Student: The target is a SET domain-containing protein-lysine N-methyltransferase from Blastopirellula: MGGAKSIYVTQEATILNDLFQIAETPYGKGLFATRDFTKYHLIAEVLGDVIDDEDYSSSYCIDLGGTFSLEPGEPFRYLNHSCEPNCCLVYDEEDDVEPPARIWVETIRYIEAGDQLTIDYAWPANAAIPCGCGARNCRGWIVDRAEIKLLKPSQLAASKDFTKSTAAPVLPA

The starting nanobody, numbered sequentially, is: QLQLVESGGGLVQAGGSMRLSCAASRNVSDYHVGWHRQAPGKQRELVAKIYGSSTYYADSVKGRFTISRDNTKNTVYLQMNSLKVEDTAVYYCAARRLISPVSYWGQGTQVTVSS

Computed backbone of the complex, before any changes:
């Protein structure tokens, strides 16, 4: 393993660390680009704790197929919801992949330095919480667009005090 | 809300075959869709799961059960062959988006395997 391979690994890790800044938002921490990204750019793999428990659930967990879930680590644990997202999560597109799957973040539009990286969580209506993403066409809620009309009055009443919610909400048990 | 309706359960002799269907009220091609089962007095367990072209089977059913999907009918199937008495359970269909804290669940269908 020559110095060139060590230099490459060090440069790749430095580049990854230089691509993002974790910063505060009114709704908690968010992940921000430090440079421009072109549309459809595969940014990086989402790494974290792989948990083999078919009943595992958290606000941030990602289904890896089989009985596996991913609890994301930094930086992508701070990948927040937007109703007009600029990224998505993608699986490895190889042949029938044995679980656990690998997950990457891919851009779905041009991103300028300083923009927050976001995805659409598309949660069911019964898990929806108020959305603070600030998008022009914000749905008002972190919710699957197909389920907006299913929001109950009790959920709407509870949202009046949303100012303390994090950017990536924690569901009630 | 996404609705899941299981059908195809019933009574079957050991060694027999049965096919369960999970009809979804809308397209579920972007969902992880799985079959779970719960026998009396036991914890619910994942039996099989499908997302995209990928499938998963519990060790207890590998080689006997096959999960498949027909996206034109919004339906996920569980083909169960070489059934054993220990396969007796209520079978539930569940669907979950990639990043979601909760799943949608069907009401279940009873499968009873007699010796």
């Amino acid at each position: 393993m020559g110095g060139a391979k060590s230099i490459y690994v060090t440069q790749e890790a430095t580049i990854l660390n230089d691509l993002f800044q974790i910063a505060e938002t009114p709704y908690g921490k968010g992940l921000f680009a430090t440079r421009d990204f072109t549309k459809y750019h595969l940014i990086a793999e989402v790494l974290g704790d792989v948990i083999d428990d078919e009943d595992y659930s958290s606000s941030y967990c990602i289904d890896l197929g089989g009985t596996f879930s991913l609890e994301p680590g930094e930086p992508f644990r701070y990948l927040n919801h937007s109703c007009e997202p600029n990224c998505c999560l993608v699986y490895d597109e190889e042949d029938d992949v044995e679980p656990p799957a690998r997950i990457w973040v891919e851009t779905i539009r041009y991103i300028e330095a300083g923009d927050q990286l976001t995805i659409d969580y598309a949660w069911p209506a019964n898990a929806a919480i108020p959305c603070g993403c600030g998008a022009r066409n914000c749905r008002g809620w972190i919710v699957d667009r197909a389920e907006i009309k299913l929001l109950k009055p009790s959920q709407l009443a509870a949202s009046k005090d949303f100012t303390k919610s994090t950017a990536a909400p924690v569901l009630p048990a | 809300q996404l609705q899941l309706v299981e059908s195809g359960g019933g009574l079957v002799q050991a060694g027999g075959s049965m096919r369960l269907s999970c009809a979804a009220s809308r397209n579920v091609s972007d969902y992880h869709v799985g079959w779970h089962r719960q026998a009396p007095g036991k914890q619910r367990e994942l039996v099989a799961k499908i997302y995209g072209s990928s499938t998963y089977y519990a060790d207890s059913v590998k080689g006997r059960f096959t999960i498949s999907r027909d996206n034109t009918k919004n339906t996920v199937y569980l083909q169960m062959n070489s059934l054993k008495v220990e396969d007796t359970a209520v079978y539930y269909c569940a669907a979950r988006r990639l990043i979601s804290p909760v799943s949608y669940w069907g009401q279940g269908t009873q499968v009873t395997v007699s010796s």

Tutor: Every structure and binding outcome here is a computed prediction, with no assay behind it.

Student: Is binding to the target preserved in the P101I mutant?

Tutor: No, it's predicted to be reduced. In the binder's CDR3, P101 rests against target W123 and makes a backbone hydrogen bond to target S57. Isoleucine yields no reliable pose, perhaps because the loop needs proline's rigid ring. The starting design remains the baseline.

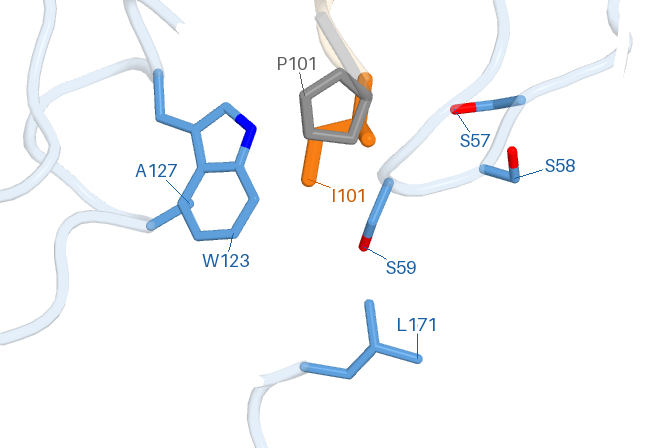
P101I, with the old side chain gray, the new one orange and target residues, including S57 and W123, blue. In every panel, a dashed line is a polar contact in that particular model; only those that persist from model to model count as bonds in the text.

Student: Does R26T make this a weaker binder?

Tutor: Yes, weaker in the prediction. R26, in CDR1, forms salt bridges with target D144 and E147. Threonine is short and uncharged, so it probably cannot serve that acidic patch, though the mutant's placement is uncertain.

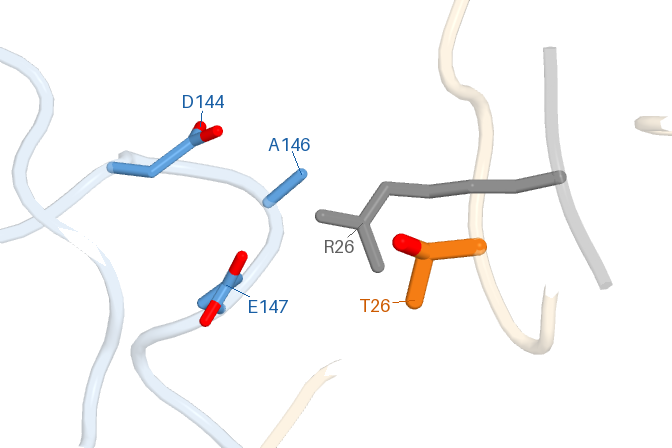
R26T beside target D144, A146 and E147.

Student: Tighter or looser binding after P101Y?

Tutor: Much looser, as modelled, with no dependable pose. A bulky tyrosine may fit poorly where the compact proline meets target W123.

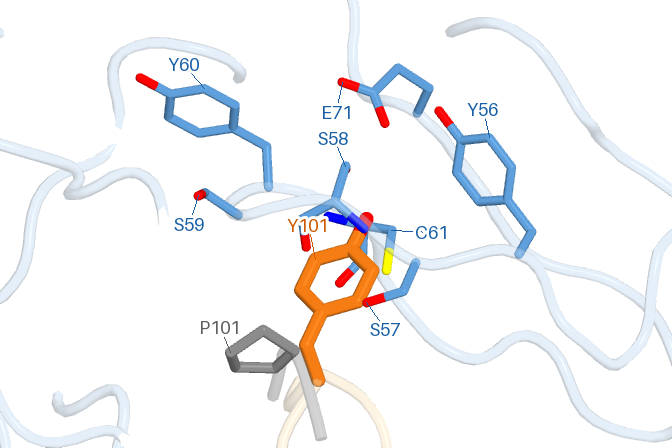
P101Y laid onto the baseline's pose, near target Y56, S57 and Y60.

Student: If the binder carried P101V, would binding get stronger?

Tutor: No, it would be expected to weaken. Valine is close to proline in size, yet it too leaves the pose unresolved. That suggests backbone shape matters beside target S57 and W123.

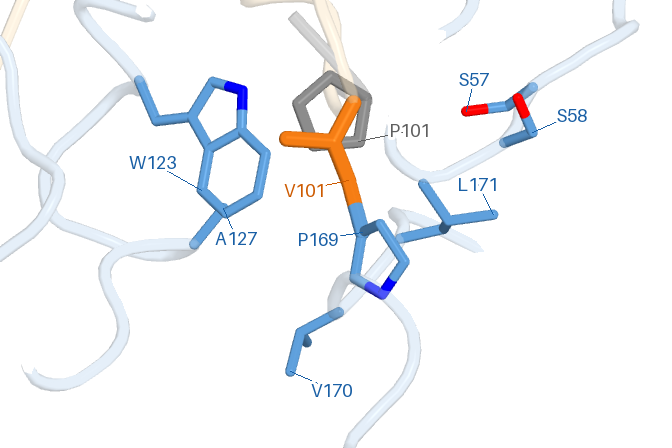
P101V with target S57, W123 and A127.

Student: Is binding preserved with K49H?

Tutor: No, predicted binding drops. K49, in CDR2, pairs with target D63 and hydrogen-bonds to the backbone of target G66. The mutant's contacts are uncertain, but a shorter, mostly neutral histidine would struggle to do both.

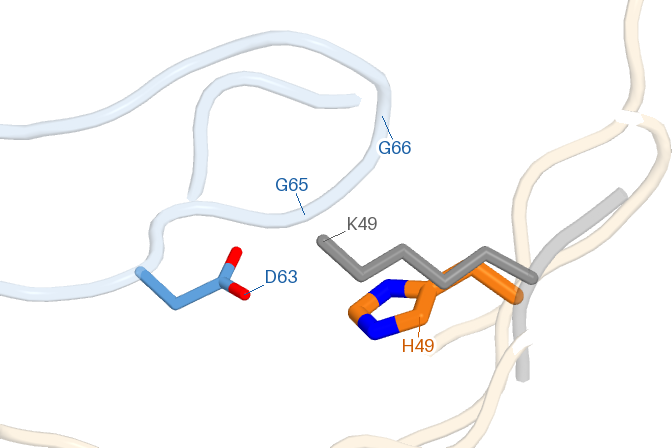
K49H near target D63, G65 and G66.

Student: Does I99L weaken binding?

Tutor: No, it's predicted to strengthen it, and this mutant becomes the baseline. In CDR3, I99 lies against target I62 and Y121, with a backbone hydrogen bond to W123. Leucine instead touches target Y60 and Y121, and binder H32 loses its hydrogen bond to target D63. Leucine's branching may suit this hydrophobic patch, but the contacts don't clearly explain the gain.

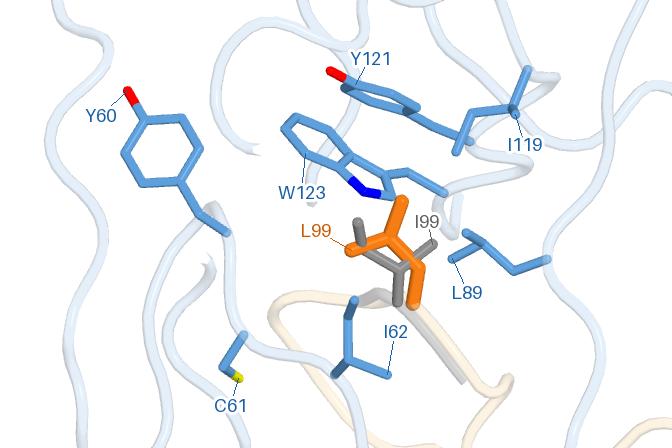
I99L among target Y60, I62, Y121 and W123.

Student: Tighter or looser after Y104R?

Tutor: Far looser, by prediction. Y104, in CDR3, leans on target P124 and hydrogen-bonds to E147. Arginine might seem a good partner for that glutamate, but no convincing pose emerges. Losing the ring against the target's proline is a plausible cause.

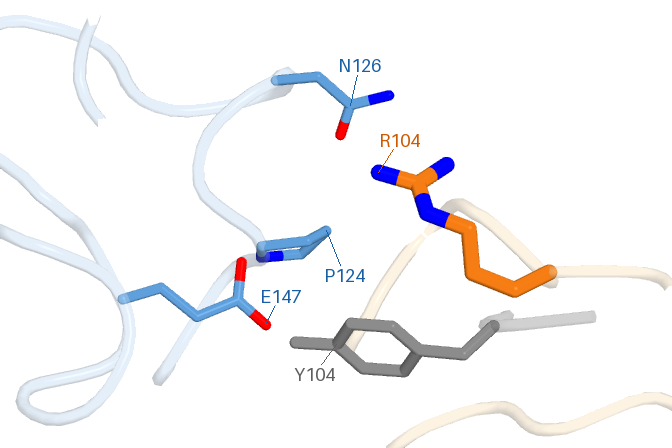
Y104R beside target P124, N126 and E147.

Student: Would L98M make binding stronger?

Tutor: Yes, computed binding strengthens, so the baseline now carries I99L+L98M. Like leucine, this CDR3 methionine nestles against target I62, L89 and Y91 and bonds backbone to backbone with D63, though it gives up I103. Binder H32 gains a hydrogen bond to target Y91, binder R96 a salt bridge to target D63, and binder L99 contact with target I62.

Some links go: binder R26, S53 and R97 lose theirs to target D144, D95 and A122, respectively. Methionine's flexibility may let its neighbours settle more favorably overall.

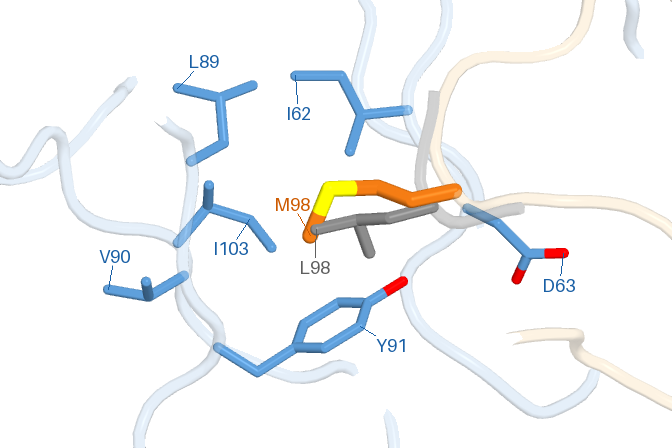
L98M among target I62, D63, L89 and Y91.

Student: Does the H32F mutant preserve binding?

Tutor: No, modelled binding is reduced. H32, in CDR1, contacts target D63 and Y91 and hydrogen-bonds to the latter. Phenylalanine touches both and adds target G65, while binder M98 reaches target I103. The hydrogen bond is gone, however, and the extra packing apparently doesn't compensate.

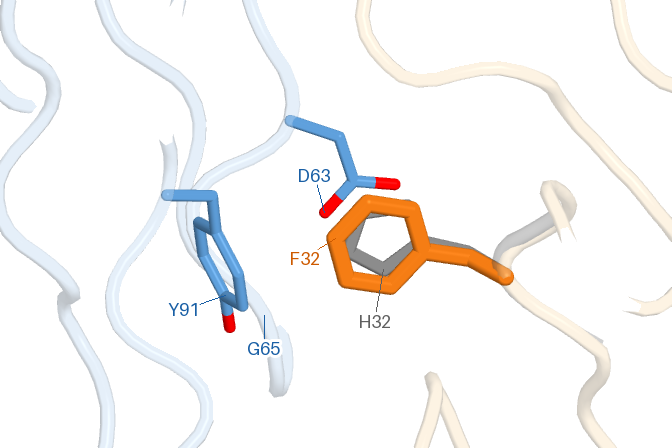
H32F with target D63, G65 and Y91.

Student: Is the nanobody a weaker binder with R96N?

Tutor: Yes, it's predicted to be much weaker. R96, in CDR3, lies against target D63 and forms a salt bridge with it. Asparagine offers only a hydrogen bond there, which suggests that charge and reach both count.

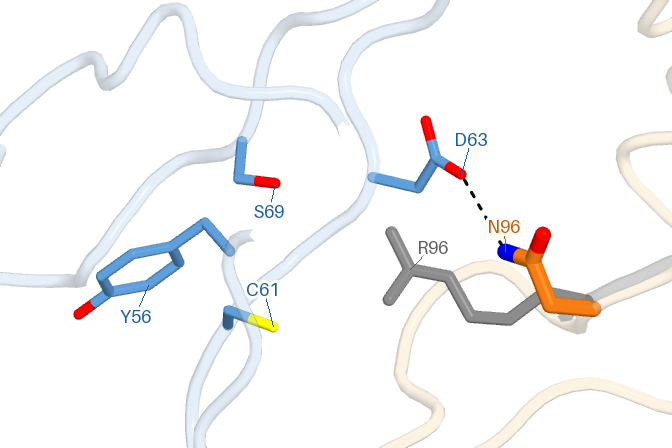
R96N near target C61, D63 and S69.

Student: Tighter or looser with M98F?

Tutor: Much looser, the prediction says. Phenylalanine keeps the backbone bond to target D63 and contact with L89 and Y91, but loses I62. Binder L99 also parts from target I62 and L89, and binder R96 loses its salt bridge. The rigid ring seems to disturb the surrounding loop.

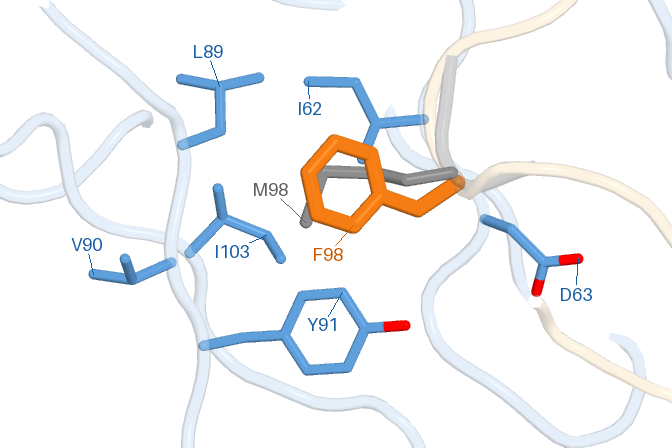
M98F among target I62, L89, Y91 and I103.

Student: If the binder carried V102A, would it bind more strongly?

Tutor: No, expected binding weakens sharply. V102, in CDR3, only grazes target P124, N126 and A127, and alanine still brushes the first two. But binder L99 trades target I62, L89 and its bond to W123 for Y60, while binder H32 gains a bond to target D63. Valine may therefore work indirectly, bracing the loop.

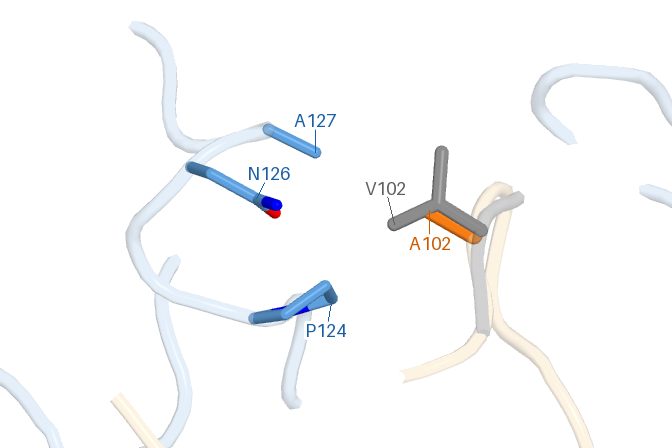
V102A beside target P124, N126 and A127.

Student: Is binding preserved with L99I, which restores the original residue?

Tutor: No, it's computed to fall. Isoleucine keeps target I62, Y121 and the backbone bond to W123, but misses L89. Gains elsewhere, including binder R26's salt bridge to target D144, don't make up the difference. Leucine is thus favored here with either leucine or methionine at binder position 98.

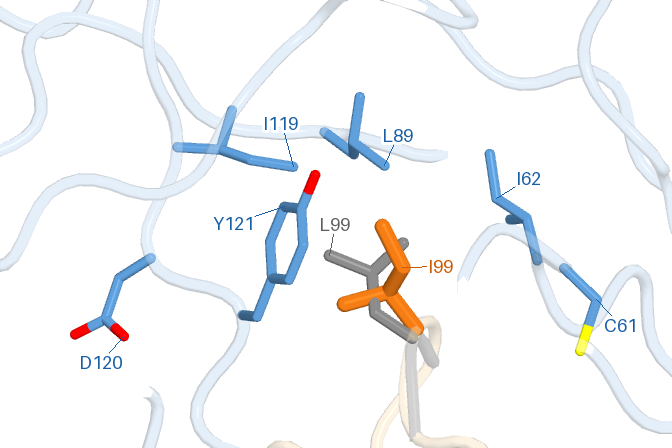
L99I among target I62, L89 and Y121.

Student: Does P101Q make binding weaker?

Tutor: Yes, far weaker in the model, with no trustworthy pose. Flexible, polar glutamine presumably replaces neither proline's backbone restraint nor its fit against target W123.

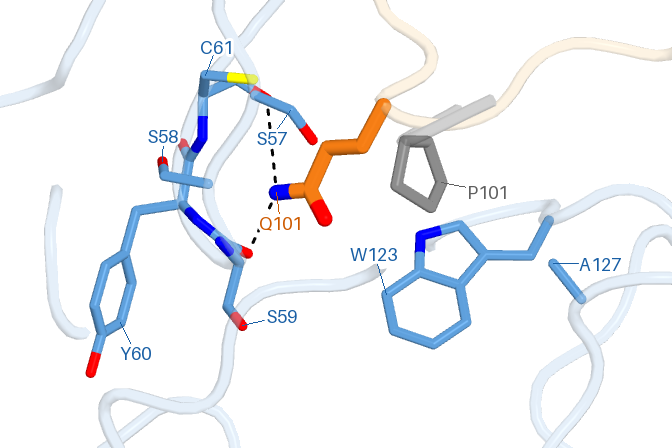
P101Q near target S57, Y60 and W123.

Student: Tighter or looser binding after Y31K?

Tutor: Predicted binding is far looser. Y31, in CDR1, only skims target D144 and E147, and despite their negative charge, lysine gives no settled pose. Such light contacts don't explain the loss; the tyrosine may support the binder's own structure.

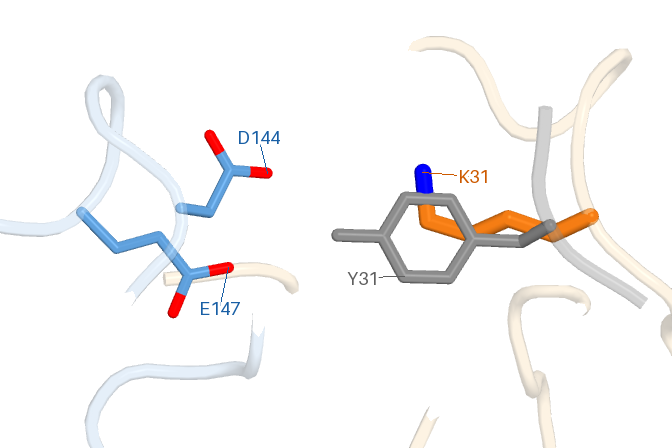
Y31K beside target D144 and E147.

Student: Would binding get stronger with Y51P?

Tutor: No, it's predicted to weaken greatly. Y51, in CDR2, sits against target Y91, whereas proline makes no consistent contact and may also distort the backbone. Binder H32 gains a hydrogen bond to target D63 without rescuing the mutant.

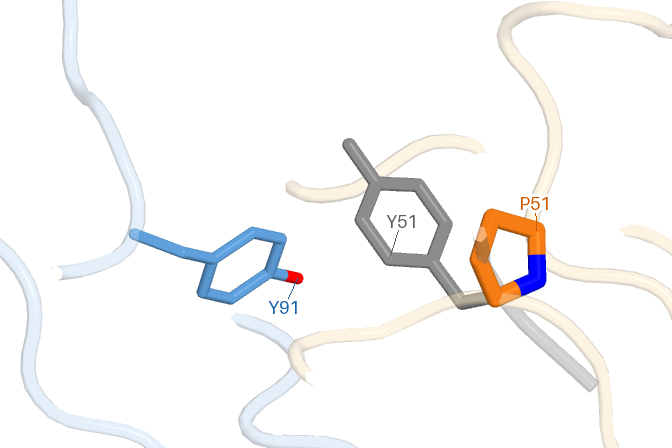
Y51P with target Y91.

Student: Is binding preserved in the H32K mutant?

Tutor: No, modelled binding is greatly reduced, and the pose is uncertain. Lysine could in principle pair with target D63, but it lacks the ring that fits against target D63 and Y91. Taken with H32F, this suggests the position needs both a ring and hydrogen bonding.

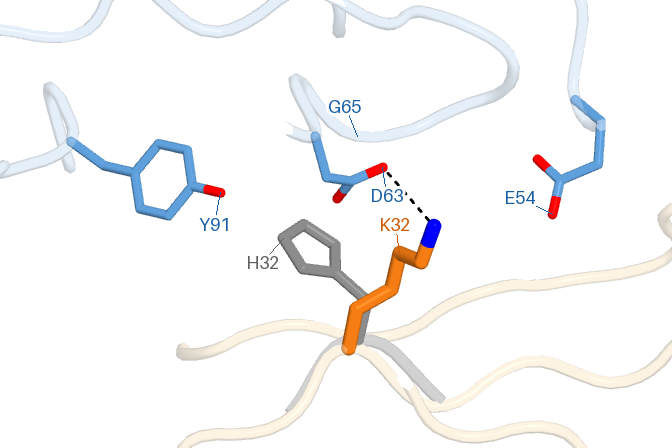
H32K near target D63, G65 and Y91.

Student: Does Y104H make this a weaker binder?

Tutor: Yes, much weaker by prediction. Histidine retains the hydrogen bond to target E147 but loses the packing on P124. New contacts from binder Y31, H32 and Y51 don't offset the substitution, so tyrosine's larger ring probably matters beyond its hydrogen bond.

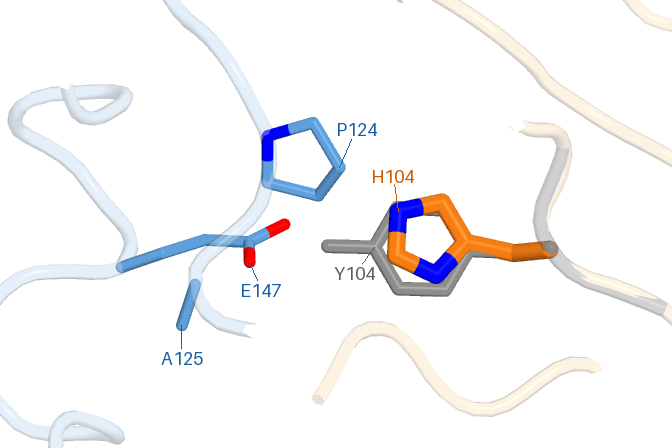
Y104H beside target P124, A125 and E147.

Student: Which design comes out best overall?

Tutor: The one carrying L98M+I99L. It is predicted to bind far better than the start, with moderate confidence in its interface: QLQLVESGGGLVQAGGSMRLSCAASRNVSDYHVGWHRQAPGKQRELVAKIYGSSTYYADSVKGRFTISRDNTKNTVYLQMNSLKVEDTAVYYCAARRMLSPVSYWGQGTQVTVSS

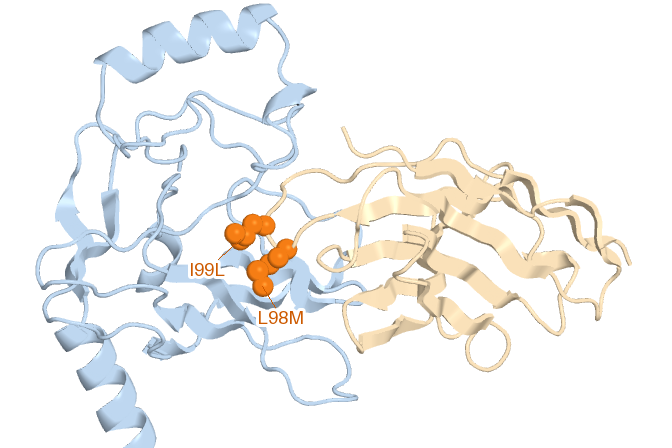
The whole final complex, with the target pale blue, the binder pale orange and the L98M+I99L side chains as orange spheres.

Student: What does this target want from a binder?

Tutor: The predictions favor a hydrophobic CDR3 segment of the proper shape: binder M98 against target I62, L89 and Y91, and binder L99 against target I62, L89 and Y121. Their backbones hydrogen-bond to target D63 and W123, respectively.

Around that core, they favor long, positive side chains facing the target's acids. Binder K49 and R96 meet target D63, and binder R26 meets target E147. Binder R97 and framework R44 also pair with target D144 and D55, though no substitution tests them.

Rings supply much of the rest: binder H32 and Y51 on target Y91, binder P101 on target W123, and binder Y104 on target P124, with a hydrogen bond to target E147.

The predictions argue against replacing binder P101, putting phenylalanine at 98, or shortening and neutralizing the side chains at 26, 49 and 96. They also discourage swapping the binder's rings at 31, 32 or 104 for a positive charge simply because an acid lies nearby. And they favor keeping binder Y31 and V102, since a residue that hardly meets the target can still be costly to change.